# A minibinder against DnaK suppressor protein

## The starting interface

The starting design was a 63-residue minibinder against DnaK suppressor protein. All structures and outcomes here came from a prediction model, not from measurement, and real binding may differ.

Target sequence: MDADTARERLLSLRAQLEEDIAGIESAREGGVSADDGPEGGGDRGDAAAHEQIAEETAALVQAARRRMEDVDEALRRVEEGTYGISVVSGEPIPEERLEVRPDALYKADEEDAYLQGTRVGAGDVRGTD

Starting binder: SIPMIIMLYYLLRLLRRAIDELEALENEADISEFEKAELKNAKEVYKRFSPVFEEEIEEELNQ

The binder's first helix lay along the target's helices, with Met7, Tyr10 and Leu11 against a surface that included target Ile24, Ala27, Thr57 and Leu60. Binder Arg13 and Arg17 formed salt bridges with target Asp20, and binder Glu21 with target Arg67 and Arg101. The connecting loop and the start of the second helix met target Arg97, Ala108 and Glu111, and that helix ran back toward target Ile53. All mutations below are in the binder.

## The first helix and the start of the second

Step 1, P3F, left predicted binding about where it started. Near the binder's N-terminus, phenylalanine kept proline's contacts with target Gly30 and Gly31 and also reached Ala34. The extra reach brought no evident benefit, and proline stayed.

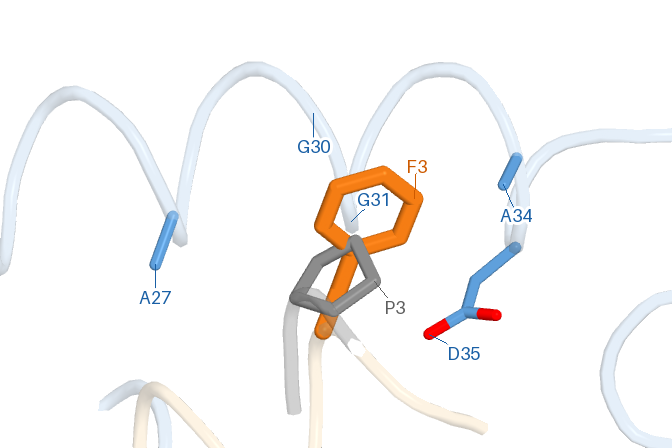
P3F beside target Ala27, Gly30, Gly31 and Ala34, with the old side chain gray, the new one orange and target residues blue. Throughout, dashed lines are the polar contacts of just the one model drawn; only those that persist from model to model count as bonds in the text.

In step 2, L11K was predicted to bind about as well as the running best and was not kept. Midway along the first helix, lysine still touched target Thr57 and Leu60, exchanged Glu56 for Ile24 and hydrogen-bonded to Thr57. Its long aliphatic stem may have stood in for leucine.

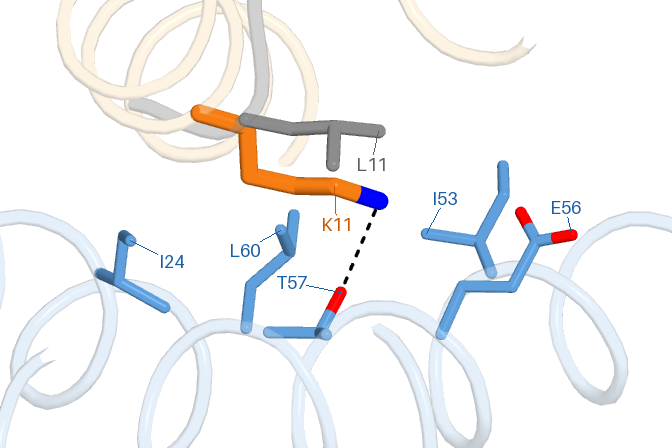
L11K among target Ile24, Glu56, Thr57 and Leu60.

Step 3, M4H+E35L, was predicted to bind more weakly and was dropped. Binder Met4 had rested against target His50 and Ile53, whereas histidine only grazed His50. In the second helix, leucine touched target Glu111 but gave up glutamate's salt bridges to target Arg97 and Arg101, and binder Asp30 lost its backbone hydrogen bond to Arg97. Lost packing, lost charge pairing or both could have been responsible.

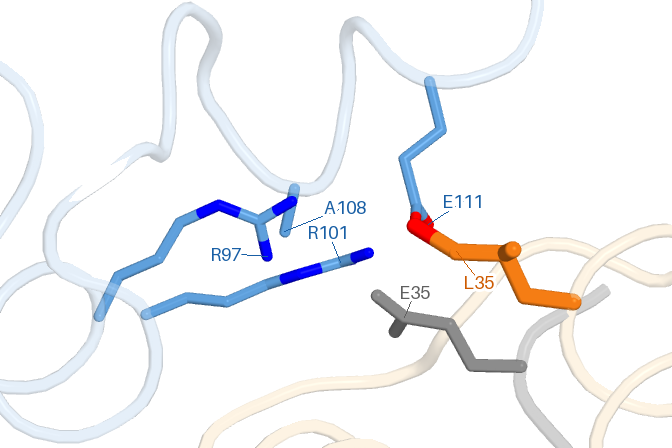
E35L with target Arg97, Arg101, Ala108 and Glu111.

F34H, in step 4, made no appreciable difference to predicted binding. Early in the second helix, histidine lay against target Glu111 as phenylalanine had and added a hydrogen bond to it. The mutation was not retained.

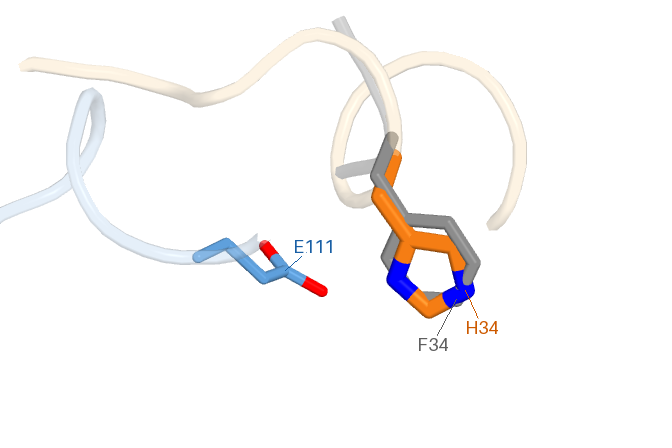
F34H next to target Glu111.

Step 5 tried F34V, and predicted binding again held level. The smaller valine still met target Glu111, suggesting that this contact did not need a ring. The starting design remained the running best.

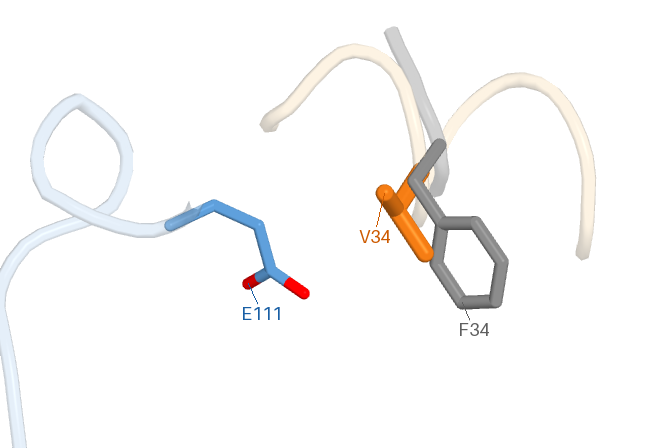
F34V next to target Glu111.

With Y10F+L11P, step 6 was expected to bind much as before. Phenylalanine preserved tyrosine's contacts with target Asp20, Gly23 and Ile24, so the hydroxyl appeared dispensable. Proline kept target Thr57 and gained Ile24, but lost Glu56 and Leu60. Proline usually strains a helix, yet no net penalty emerged. Neither mutation was kept.

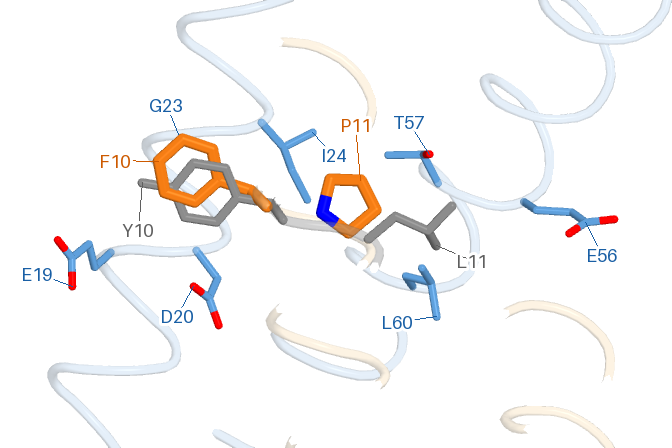
Y10F+L11P facing target Asp20, Gly23, Ile24, Thr57 and Leu60.

## Around the connecting loop

Step 7, S32L+E35Y, was predicted to bind far more weakly and was discarded. In the loop, binder Ser32 had touched target Ala108 and hydrogen-bonded to Glu111, while binder Glu35 had paired with target Arg97 and Arg101. The variant could not be placed reliably, so its contacts were unknown. Replacing these polar groups with bulkier side chains plausibly disrupted the region, but neither mutation was tested alone.

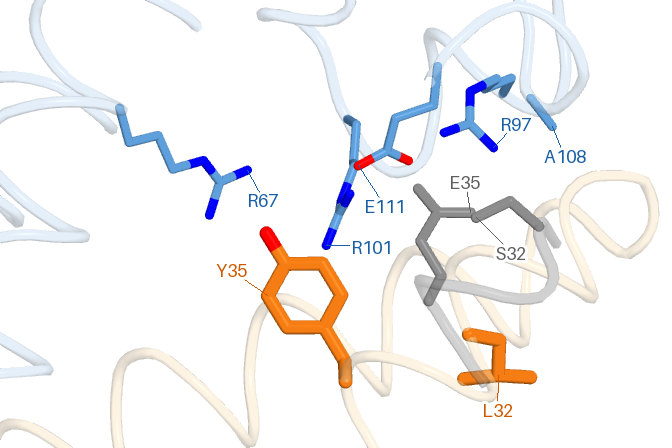
S32L+E35Y laid onto the earlier design's pose, near target Arg97, Arg101, Ala108 and Glu111.

Step 8, D30L, was predicted to bind more tightly and became the running best. The loop aspartate had formed a salt bridge with target Arg97 and touched Ala108. Leucine instead settled against target Pro94, Glu96 and Arg97, preserving the backbone hydrogen bond to Arg97. A proline ring and the carbon stems of charged residues offer nonpolar surface. Covering it may have outweighed both the lost salt bridge and the accompanying separation of binder Glu21 from target Arg101.

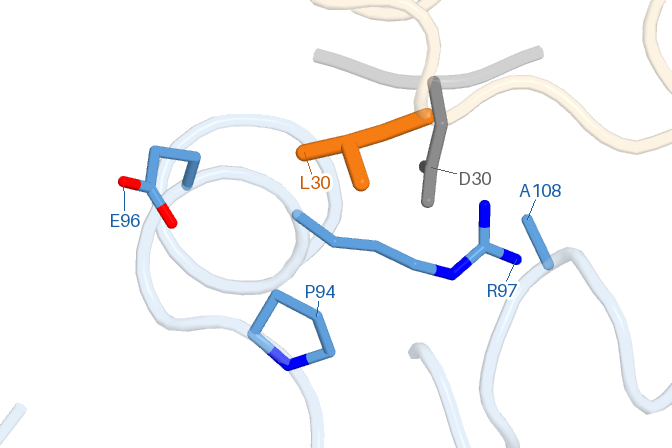
D30L among target Pro94, Glu96, Arg97 and Ala108.

## The face of the first helix

Step 9 added M7I to the D30L design, and the result was predicted to bind more weakly. In the running best, methionine reached target Ile24, Arg28 and Val32; isoleucine met Ala27 and Arg28. Binder Arg17 also lost its hydrogen bond to target Gln16. A shorter, branched side chain probably spanned this surface less well, and methionine stayed.

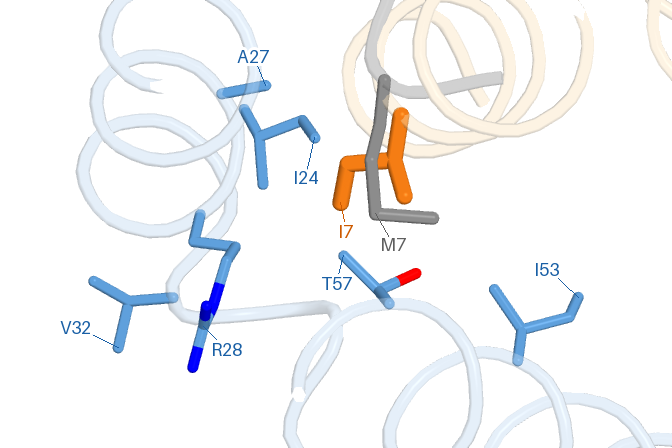
M7I with target Ile24, Ala27, Arg28 and Val32.

In step 10, Y10H+L11A was predicted to bind more tightly, and both mutations joined D30L in the running best. Histidine kept tyrosine's contacts with target Glu19, Asp20, Gly23 and Ile24 and added a hydrogen bond to Asp20. Alanine only brushed target Ile24, Thr57 and Leu60, where leucine had packed. Binder Met7 gained target Thr57, while binder Arg17 lost its salt bridge to Asp20. The new hydrogen bond or the room left by alanine may have helped, but their contributions could not be separated.

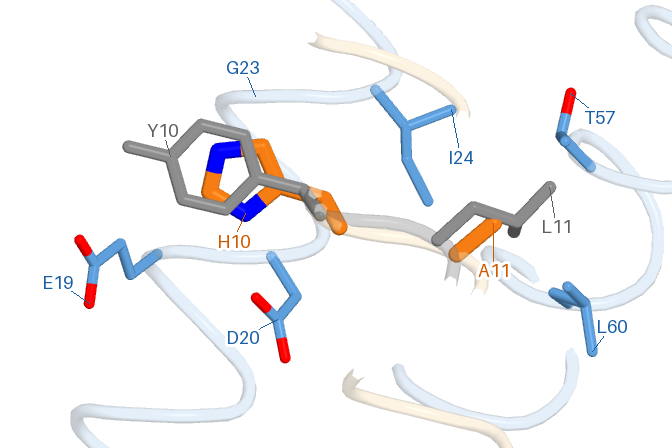
Y10H+L11A facing target Glu19, Asp20, Ile24, Thr57 and Leu60.

Predicted binding was essentially unchanged by R13Q in step 11, and arginine stayed. Glutamine replaced the salt bridges to target Glu19 and Asp20 with a hydrogen bond to Asp20. One helical turn away, binder Arg17 regained its salt bridge to that aspartate, perhaps compensating.

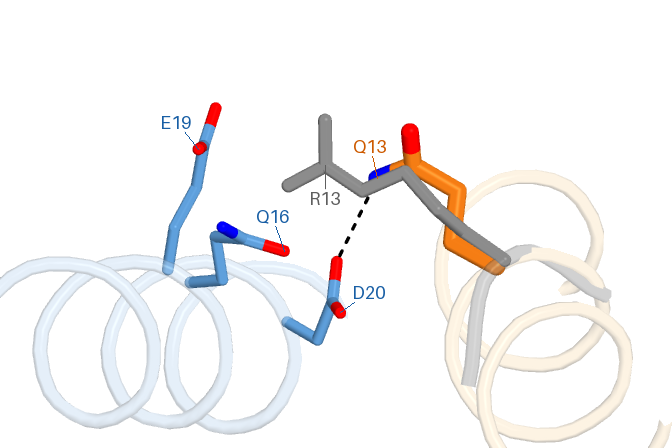
R13Q near target Gln16, Glu19 and Asp20.

## The edges of the interface

Step 12, F34Y, was predicted to bind on a par with the running best and was set aside. Tyrosine leaned on target Glu111 just as phenylalanine had, and its hydroxyl found no new partner.

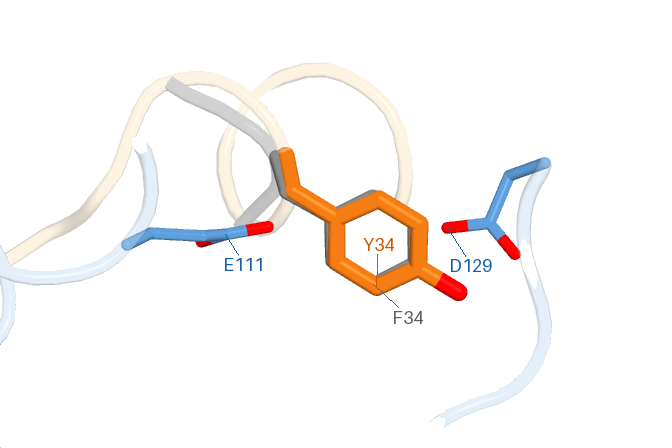
F34Y with target Glu111 and Asp129.

I6M followed in step 13, with little effect on predicted binding. Early in the first helix, methionine kept isoleucine's contact with target Ala27 and extended to Ser26. That addition may have been too peripheral to matter, and isoleucine remained.

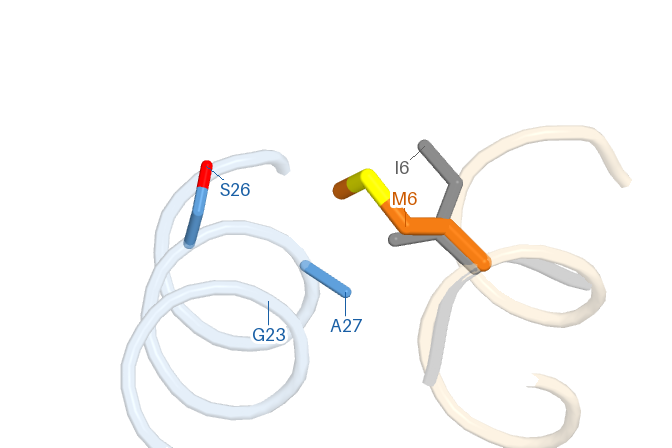
I6M beside target Gly23, Ser26 and Ala27.

In step 14, E28Q left expected binding about the same and was not carried forward. At the end of the first helix, glutamate had scarcely reached target Glu96, whereas glutamine rested against it. Removing a like charge may have allowed the closer approach, though binder Met4 lost contact with target Ile53.

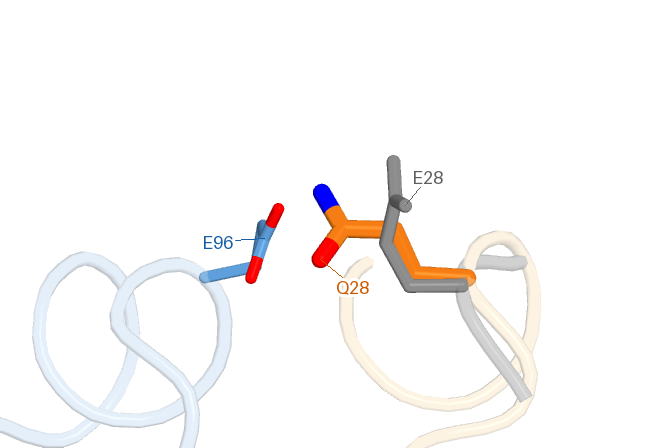
E28Q next to target Glu96.

## The N-terminal turns and the loop region

Step 15, H10P+I31V, was predicted to bind more weakly and was rejected. Proline stayed against target Asp20, Gly23 and Ile24 but lost histidine's hydrogen bond to Asp20 and its contact with Glu19. In the loop, isoleucine had skimmed target Ala108, and valine made similarly faint contact with Arg97 and Ala108. The lost bond or helix strain at position 10 seemed the likelier cause, although the pairing left this unproven.

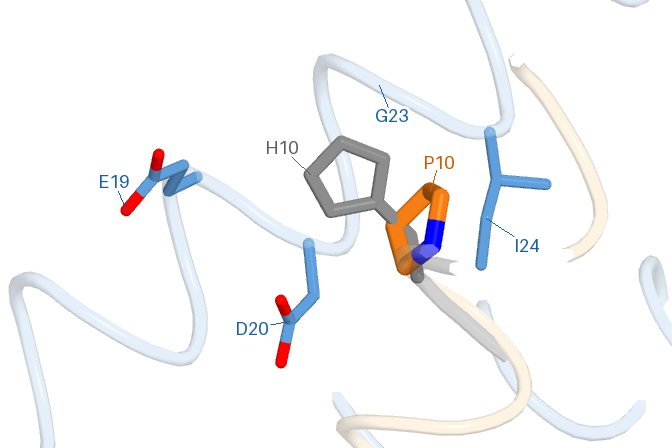
H10P with target Glu19, Asp20, Gly23 and Ile24.

For P3L+F34T in step 16, predicted binding roughly matched the running best. Leucine reached target Gly30, where proline had only grazed Ala27 and Val32. Threonine kept phenylalanine's contact with target Glu111 and added side-chain and backbone hydrogen bonds, which may merely have replaced bonds to water. Neither mutation was adopted.

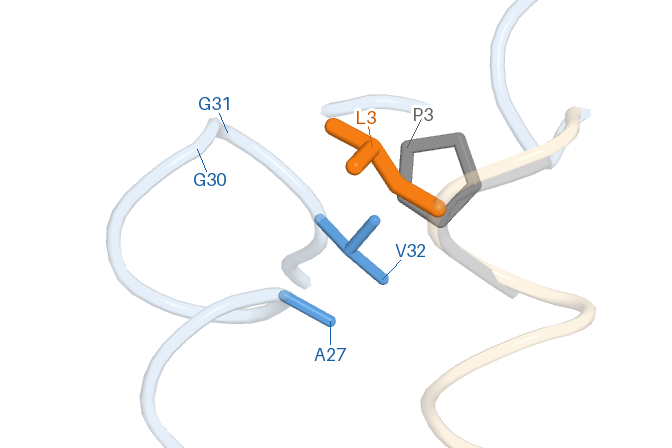
P3L near target Ala27, Gly30, Gly31 and Val32.

Step 17, M4I, produced no clear shift in predicted binding and was not kept. Methionine had touched target Val32, His50 and Ile53, and isoleucine retained only His50. Binder Leu8 picked up target Ile53, possibly offsetting the loss.

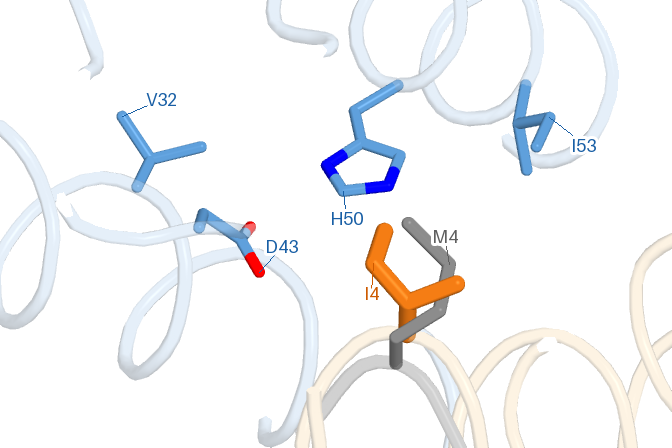
M4I among target Val32, Asp43, His50 and Ile53.

## The whole interface

The best design overall carried Y10H+L11A+D30L. It was predicted to bind more tightly than the start, with a confidently modelled interface.

Best design: SIPMIIMLYHALRLLRRAIDELEALENEALISEFEKAELKNAKEVYKRFSPVFEEEIEEELNQ

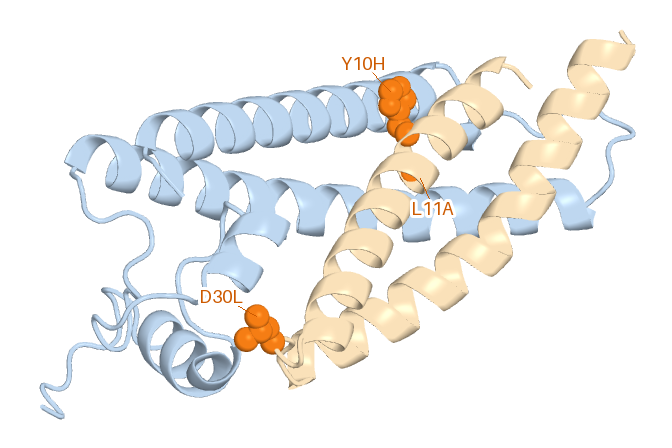
The whole complex, with the target pale blue, the binder pale orange and the Y10H+L11A+D30L side chains as orange spheres.

Along the binder's first helix, the predictions favored a long, flexible methionine at position 7, against target Ile24, Arg28 and Val32. They also favored histidine at 10, hydrogen-bonded to target Asp20, together with a small alanine at 11. In the loop they preferred leucine to aspartate at 30, covering target Pro94, Glu96 and Arg97. In the best design, acidic binder residues Glu21, Glu35 and Glu38 met the target's cluster of Arg67, Arg97 and Arg101, and binder Ser32 hydrogen-bonded to target Glu111, though none of these was tested alone.

Binder positions 3, 6, 13, 28 and 34 tolerated the substitutions tried, as did position 4 with isoleucine, but offered no predicted gain. The predictions argued against branched isoleucine at 7. On the less direct evidence of paired mutations, they also disfavored proline at 10, histidine at 4, and bulky, largely nonpolar replacements for Ser32 and Glu35.